# Designing a nanobody against a Corynebacterium DUF2218 protein

The target is a DUF2218 domain-containing protein from Corynebacterium, possibly one domain of a longer chain. Its binding site lies mostly on beta strands, where threonines and negatively charged glutamates make a largely polar surface.

Target sequence: MTTESTAHVITDRPGRYGKQLTSHLGRRLQSSWDAEAEHGQITFGGEEFSGGLVGEVTLTAAEGTLLLELTTEEQHVEQIESVVGRHLVGFGKKDELNVSFERSNGTAGTSYTAADAPGPKPREER

Starting nanobody: QVQLVESGGGLVQPGRSLRLSCAASGYKINLFIMAWYRQAPGKQRELVASITPLSLTHYADSVKGRFTISRDNGKNTVYLQMNSLKPEDTAVYYCNVRALDYWGQGTQVTVSS

Folding the sequences together gives this model.
Amino acid sequence: MTTESTAHVITDRPGRYGKQLTSHLGRRLQSSWDAEAEHGQITFGGEEFSGGLVGEVTLTAAEGTLLLELTTEEQHVEQIESVVGRHLVGFGKKDELNVSFERSNGTAGTSYTAADAPGPKPREER
Amino acid sequence: QVQLVESGGGLVQPGRSLRLSCAASGYKINLFIMAWYRQAPGKQRELVASITPLSLTHYADSVKGRFTISRDNGKNTVYLQMNSLKPEDTAVYYCNVRALDYWGQGTQVTVSS
């Protein structure tokens, strides 16, 4: 059983972040980015997700917004939202990006801010 | 510019089948989520089915097990196989490129005795 999850990420640079996310995650996942269309996709599957294709996200740059559309097996929706959301807010720390997902299955989607970015905090800032 | 042309609608008896096609031109749809929506008179447009670039599918509860969405990227075309049709399936059916908000003109499906 699949569910849909959608986020509209407000930014003046949606194409830059779309390309950056697909390139970064493309190191471990199948991905593509069409620079002319400013549109891409990332697939989620393999050993990291118990084999097989378990989800896909498409990314579309629009005026002032990066549209993220996720289709996934329901049991993986939170994990995939986390992978996409945490990396994106990490790339956009200086822009203070927010990623909030809305799901079609009636459950609350997850949300991410700069505090959720992957990586250790610098010691001098403690 | 993208053009979407739906076809395959018509008048059929309950329990019969129809296959809708949506041919896209002016743009390759292979990396986009494609969807079928429908709108009955006096009702809001509702999602029927969607399909991802690698063919993950999603269906409205009302059509699960009866309808099948598919795509043929070589023909730049999306299909909706509608089996076991019911009078409640009567509507105009629209093809949509989800992220670009591109819509076809629609094809009428009427299921009537």

The nanobody meets this surface through its three binding loops, CDR1, CDR2 and CDR3. Residues are numbered sequentially along each chain, without an antibody numbering scheme. All structures and binding outcomes here are computed, not measured. Every mutation is in the binder, and each variant is built from and compared with the current lead, the best design so far.

1. The mutation p.Leu54Glu replaces a CDR2 leucine that rests against target Thr43 and Glu56, with a backbone hydrogen bond to the latter. Computed binding goes down sharply, and the starting design remains the current lead. The model cannot place this variant reliably, so its contacts are unknown. Repulsion between the new carboxylate and target Glu56 is a plausible cause.

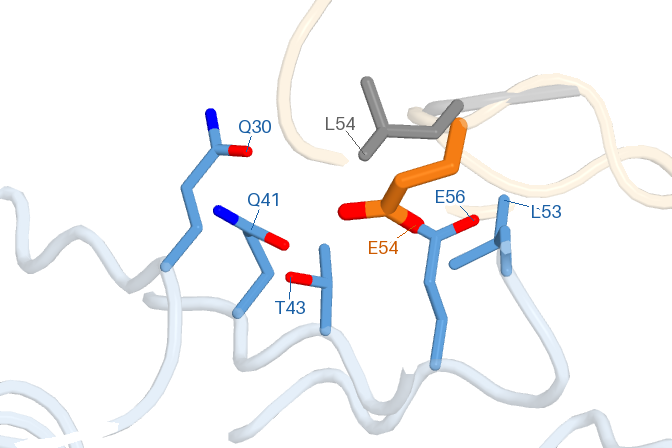
The p.Leu54Glu variant is laid onto the earlier pose, with the old side chain gray, the new one orange, and target residues including Thr43 and Glu56 blue. These views use one predicted model apiece and draw its polar contacts as dashes; some don't hold up in repeat predictions, and the text doesn't count them.

2. In CDR1, p.Ile33Lys changes a hydrophobic residue that touches target Thr58 and Glu69. The variant scores above the current lead and replaces it. Binder Lys33 forms salt bridges with target Glu4 and Glu69, while binder Arg98 loses its own bridge to target Glu4. A flexible, positive side chain probably suits this acidic patch better than isoleucine does.

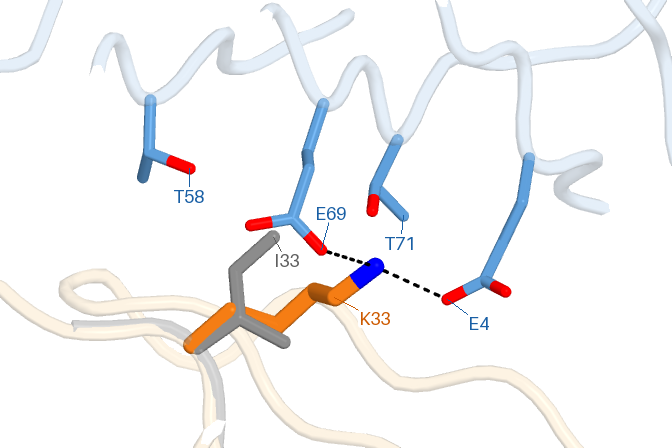
The mutation p.Ile33Lys is shown with target Glu4, Thr58, Glu69 and Thr71.

3. With p.Leu54Gln, a neutral amide replaces the leucine lying against target Thr43 and Glu56. This variant comes out far behind in the prediction and is dropped. Glutamine keeps the local contacts and a few appear elsewhere, but target Glu69 loses its salt bridge to binder Lys33 and its packing with binder Arg98. Those losses may matter, as may the cost of partly burying a polar amide.

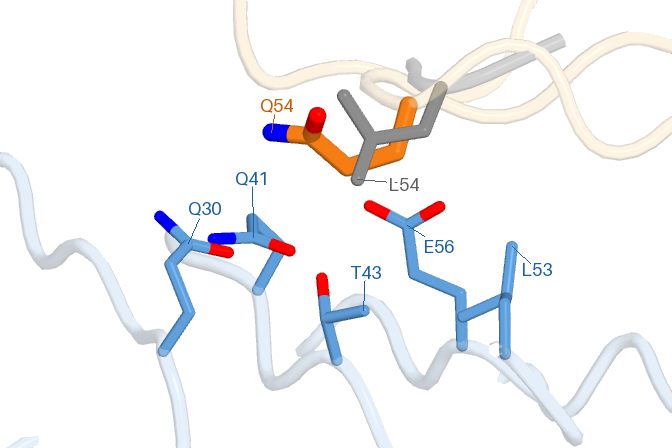
Target Gln30, Gln41, Thr43 and Glu56 are drawn around p.Leu54Gln.

4. The mutation p.Phe32Tyr adds a hydroxyl to the CDR1 ring that leans on target His39. Computed binding goes up, and the tyrosine is carried forward. The ring still meets the same histidine and makes no new hydrogen bond to the target, so the contacts do not explain the gain.

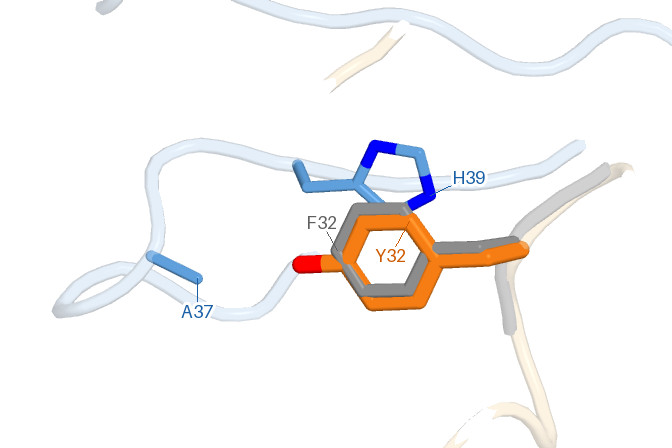
The mutation p.Phe32Tyr appears beside target Ala37 and His39.

5. Two CDR2 residues change in p.Pro53Arg + p.His58Thr. The proline sits against target Thr58, while the histidine touches target Glu4 and hydrogen-bonds to the backbone of target Thr2. The pair scores far below the current lead and is discarded. Arginine gains hydrogen bonds to target Gln41 and Thr43 and a salt bridge to target Glu56, but threonine loses the histidine's hydrogen bond. The new polar contacts may fail to repay that loss or the loss of proline's rigidity.

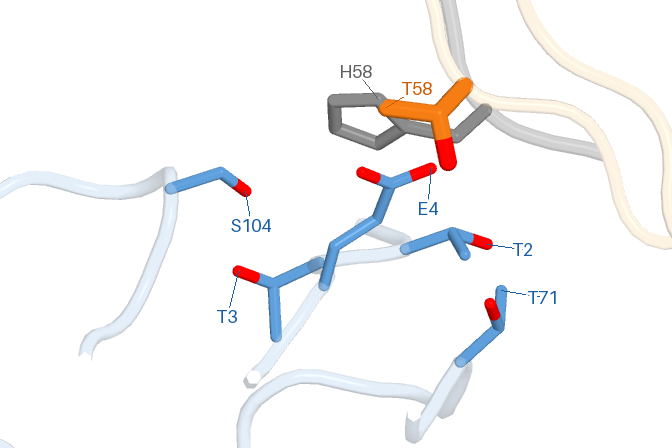
The p.His58Thr mutation is shown with target Thr2, Thr3, Glu4 and Ser104.

6. Also in CDR2, p.Ser50Ala + p.Pro53Lys replaces a serine that hydrogen-bonds to target Glu4 and the proline beside target Thr58. By the model, this variant is far less likely to bind, and neither mutation is kept. No dependable arrangement of the complex emerges. Removing the serine hydroxyl, loosening the loop, or both could be responsible.

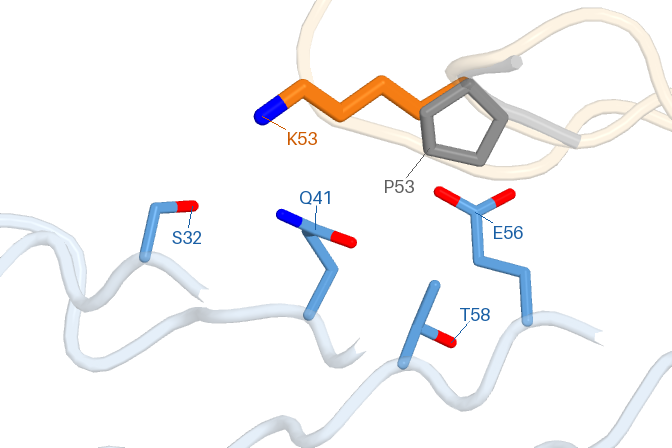
The p.Pro53Lys mutation is drawn with target Ser32, Gln41, Glu56 and Thr58.

7. The variant p.Thr57Asp + p.Arg98Tyr spans CDR2 and CDR3. The threonine's backbone hydrogen-bonds to target Thr2, and the arginine now hydrogen-bonds to target His8 while lying against target Leu67 and Glu69. Computed binding goes down steeply, so the current lead stands. Aspartate preserves the backbone bond, but tyrosine touches only target Leu67. Both mutations make the binder more negative, which probably suits this acidic site poorly.

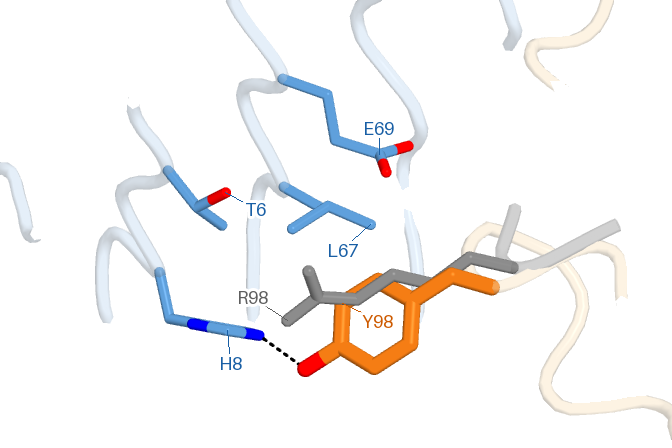
Target Thr6, His8, Leu67 and Glu69 accompany p.Arg98Tyr.

8. In p.Leu31Val, a shorter side chain replaces a CDR1 leucine whose backbone hydrogen-bonds to target His39. The variant scores about level with the current lead, which keeps its leucine. Valine makes the same bond, and small contact gains elsewhere bring no clear benefit. A contact made through the backbone plausibly tolerates such a conservative swap.

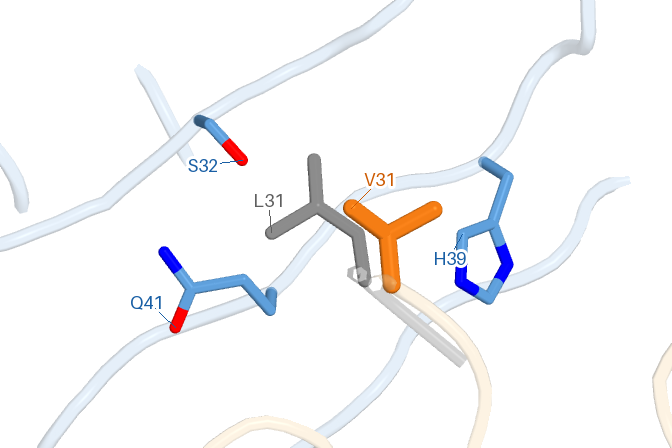
The mutation p.Leu31Val is shown near target Ser32, His39 and Gln41.

9. The single mutation p.Pro53Gln changes the CDR2 proline that contacts target Thr58. It comes out far behind in the prediction and is set aside, even though glutamine hydrogen-bonds to that same threonine. Proline's ring restricts the backbone, so its likely contribution is a loop shape that an extra hydrogen bond cannot replace.

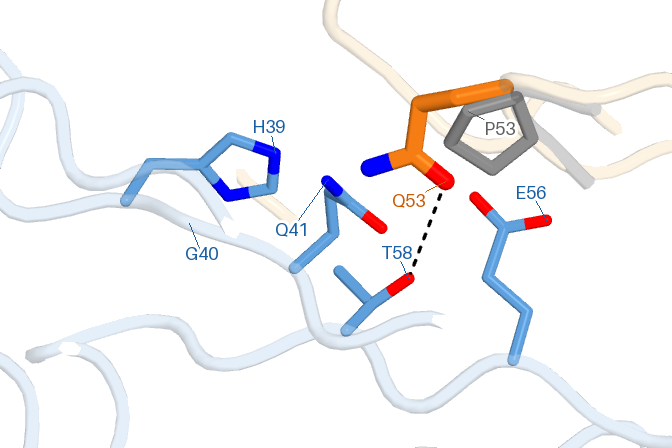
Target His39, Gln41, Glu56 and Thr58 are drawn with p.Pro53Gln.

10. Next, p.His58Tyr + p.Arg98Asn alters the CDR2 histidine touching target Thr2 and Glu4, and the CDR3 arginine touching target His8, Leu67 and Glu69. The model finds this variant more likely to bind, and it becomes the current lead. Tyrosine spreads across target Thr2, Thr3, Glu4 and Ser104, hydrogen-bonding to the serine, while asparagine hydrogen-bonds to target Glu69. Binder Lys33 also packs against target Glu4, and binder framework residue Lys64 reaches target Met1. Broader packing may explain the gain, though neither mutation can be credited alone.

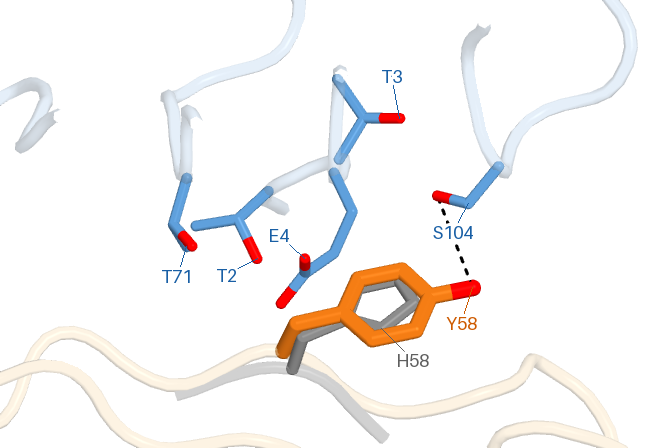
The p.His58Tyr mutation appears with target Thr2, Thr3, Glu4 and Ser104.

11. The pair p.Leu31Glu + p.Tyr58Val changes the leucine whose backbone bonds to target His39 and the tyrosine covering target Thr2 through Glu4 and Ser104. It scores below the current lead and is not retained. Glutamate keeps the backbone bond but sits near the like charge of target Asp34. Valine no longer reaches target Ser104, and binder Thr57 loses its backbone bond to target Thr2. Repulsion and a looser CDR2 could each contribute.

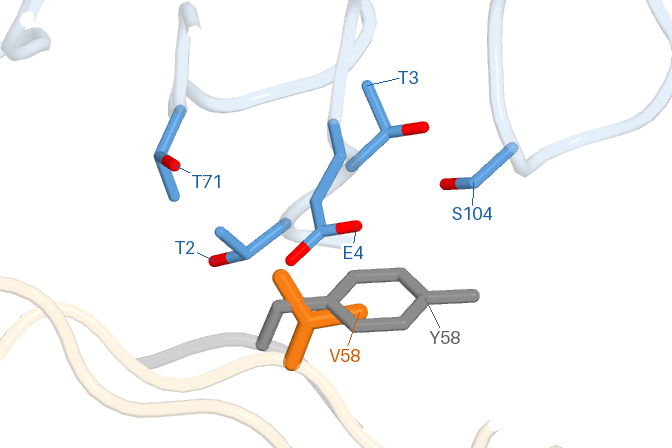
Target Thr2, Thr3, Glu4 and Ser104 are shown around p.Tyr58Val.

12. Neighboring CDR2 residues change in p.Pro53Leu + p.Leu54Val. The proline now touches target Glu56 and Thr58, and the leucine touches target Thr43 and Glu56. Computed binding goes down by a wide margin, leaving the current lead in place. The new leucine meets target Gln41, and the valine meets target Leu53 and Glu56. Both threonine contacts vanish, and the backbone bond to target Glu56 moves from binder position 54 to 53, suggesting an unfavorable shift of the loop.

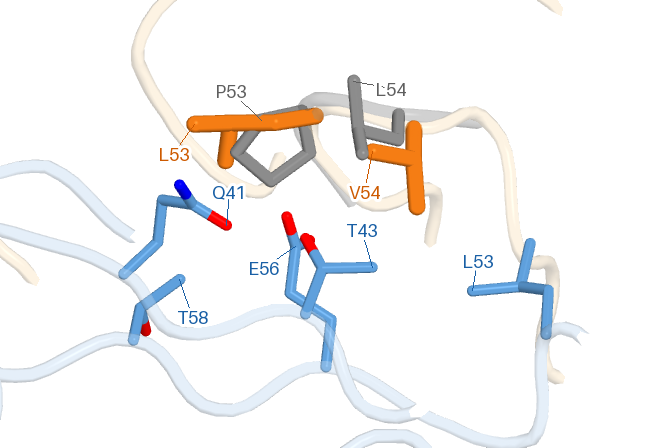
The pair p.Pro53Leu + p.Leu54Val is drawn with target Gln41, Thr43, Leu53, Glu56 and Thr58.

13. The mutation p.Tyr58Asn puts a small amide in place of the CDR2 ring spanning target Thr2, Thr3, Glu4 and Ser104. The variant is less likely to bind, by the model, so tyrosine stays. Asparagine hydrogen-bonds to target Thr2 and touches target Glu4 but misses the other two residues. This isolated change suggests that the ring's broad coverage matters.

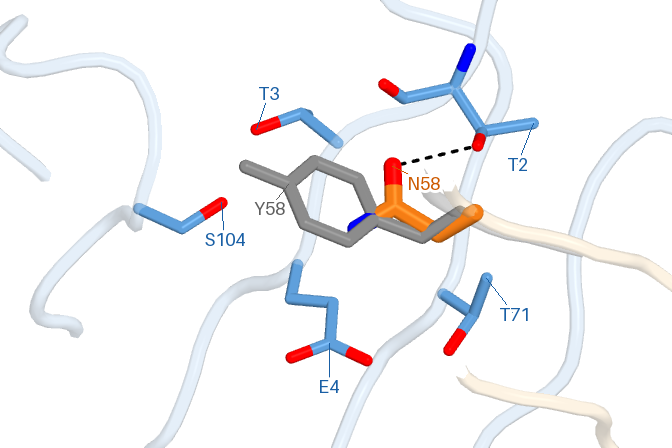
The mutation p.Tyr58Asn is shown beside target Thr2, Thr3, Glu4 and Ser104.

14. With p.Leu54Tyr, an aromatic ring replaces the CDR2 leucine against target Thr43 and Glu56. This variant comes out ahead in the prediction and takes over as the current lead. Tyrosine preserves both contacts and the backbone bond, adds packing against target Gln30 and Gln41, and hydrogen-bonds to target Gln30. It seems to supply the nonpolar bulk of leucine together with a polar tip that reaches a new partner.

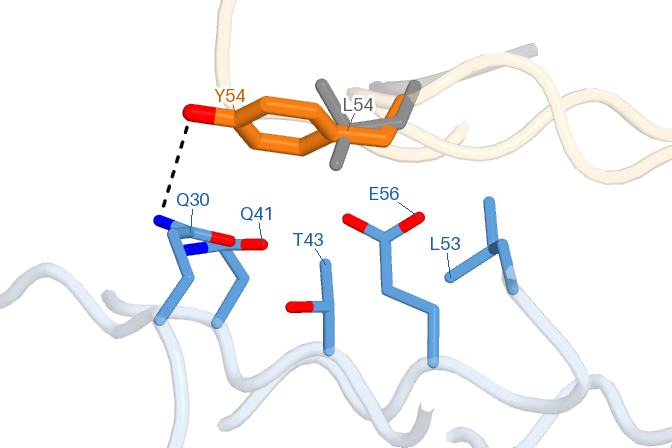
Target Gln30, Gln41, Thr43 and Glu56 appear around p.Leu54Tyr.

15. The variant p.Tyr32Trp + p.Leu56Ala enlarges the CDR1 ring on target His39 and trims a CDR2 leucine touching target Thr2, Gly55 and Thr71. It scores far below the current lead and is dropped. Its placement on the target is too uncertain to read contacts from. Tryptophan may crowd its surroundings, or alanine may leave a gap, but the two effects cannot be separated.

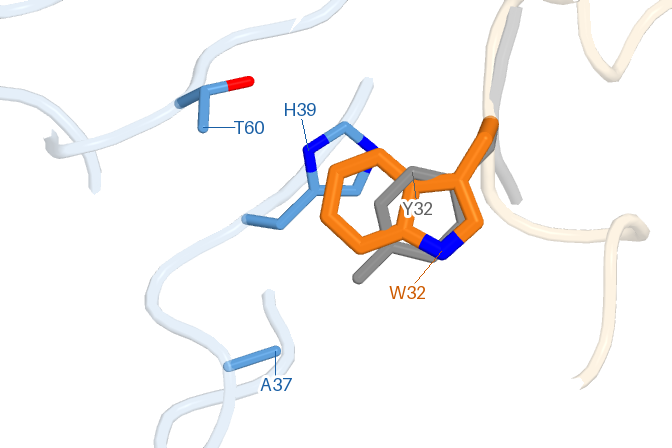
The variant carrying p.Tyr32Trp is laid onto the earlier pose, with target Ala37, His39 and Thr60.

16. In p.Tyr32Gln, a flexible amide replaces the same ring on target His39. Computed binding goes down, and the current lead is unchanged. Glutamine still touches the histidine, while binder Asn98 loses its packing against target Glu69. A flat aromatic ring probably offers histidine a better surface.

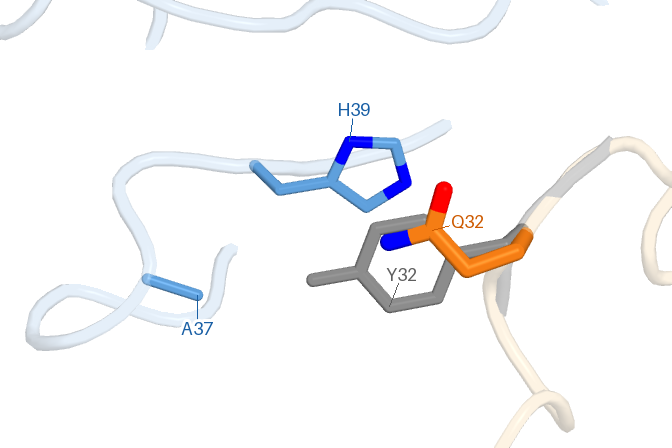
The mutation p.Tyr32Gln is drawn beside target Ala37 and His39.

17. In CDR3, p.Ala99Pro changes a small residue resting on target Thr60. The variant comes out behind in the prediction, so alanine remains. Proline keeps that contact and adds target Leu67, but neighboring binder Asn98 stops packing against target Glu69. Restricting the backbone here may hold the loop in a less suitable shape.

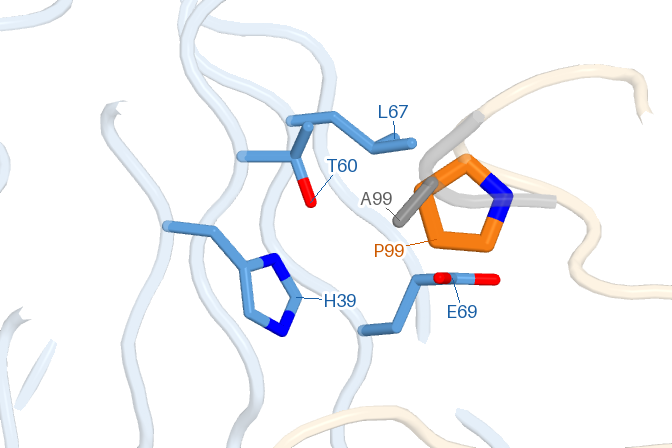
Target His39, Thr60, Leu67 and Glu69 are shown with p.Ala99Pro.

The best design overall is variant 14, which carries p.Phe32Tyr + p.Ile33Lys + p.Leu54Tyr + p.His58Tyr + p.Arg98Asn. It scores far above the starting nanobody, and its interface is predicted with confidence.

Final sequence: QVQLVESGGGLVQPGRSLRLSCAASGYKINLYKMAWYRQAPGKQRELVASITPYSLTYYADSVKGRFTISRDNGKNTVYLQMNSLKPEDTAVYYCNVNALDYWGQGTQVTVSS

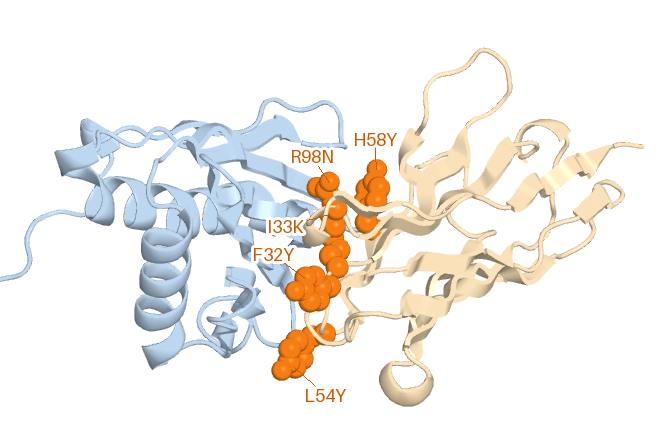
The whole final complex shows the target in pale blue and the binder in pale orange, with side chains that differ from the start as orange spheres.

For this target, the predictions favor a well-placed positive charge and tyrosines that cover the polar surface. Binder Lys33 pairs with target Glu4 and Glu69, which also take hydrogen bonds from binder Ser50 and Asn98, respectively, although those two residues are never varied alone. Tyrosine is the preferred residue among those tried at three binder positions: 32, against target His39; 54, reaching from target Glu56 to Gln30; and 58, across target Thr3, Glu4 and Ser104.

CDR2 carries much of the modelled interface, and the predictions favor preserving its shape with binder Pro53. Binder Thr52, Leu56 and the backbone of Thr57 supply further contacts along that loop. In CDR3, alanine is preferred to proline at position 99, while CDR1 position 31 accepts either leucine or valine.

The predictions argue against adding negative charge near the target's acidic residues, putting glutamate or glutamine at binder position 54, and trading the rings at positions 32 and 58 for smaller side chains. They also disfavor replacing binder Pro53, even with a residue that makes new hydrogen bonds.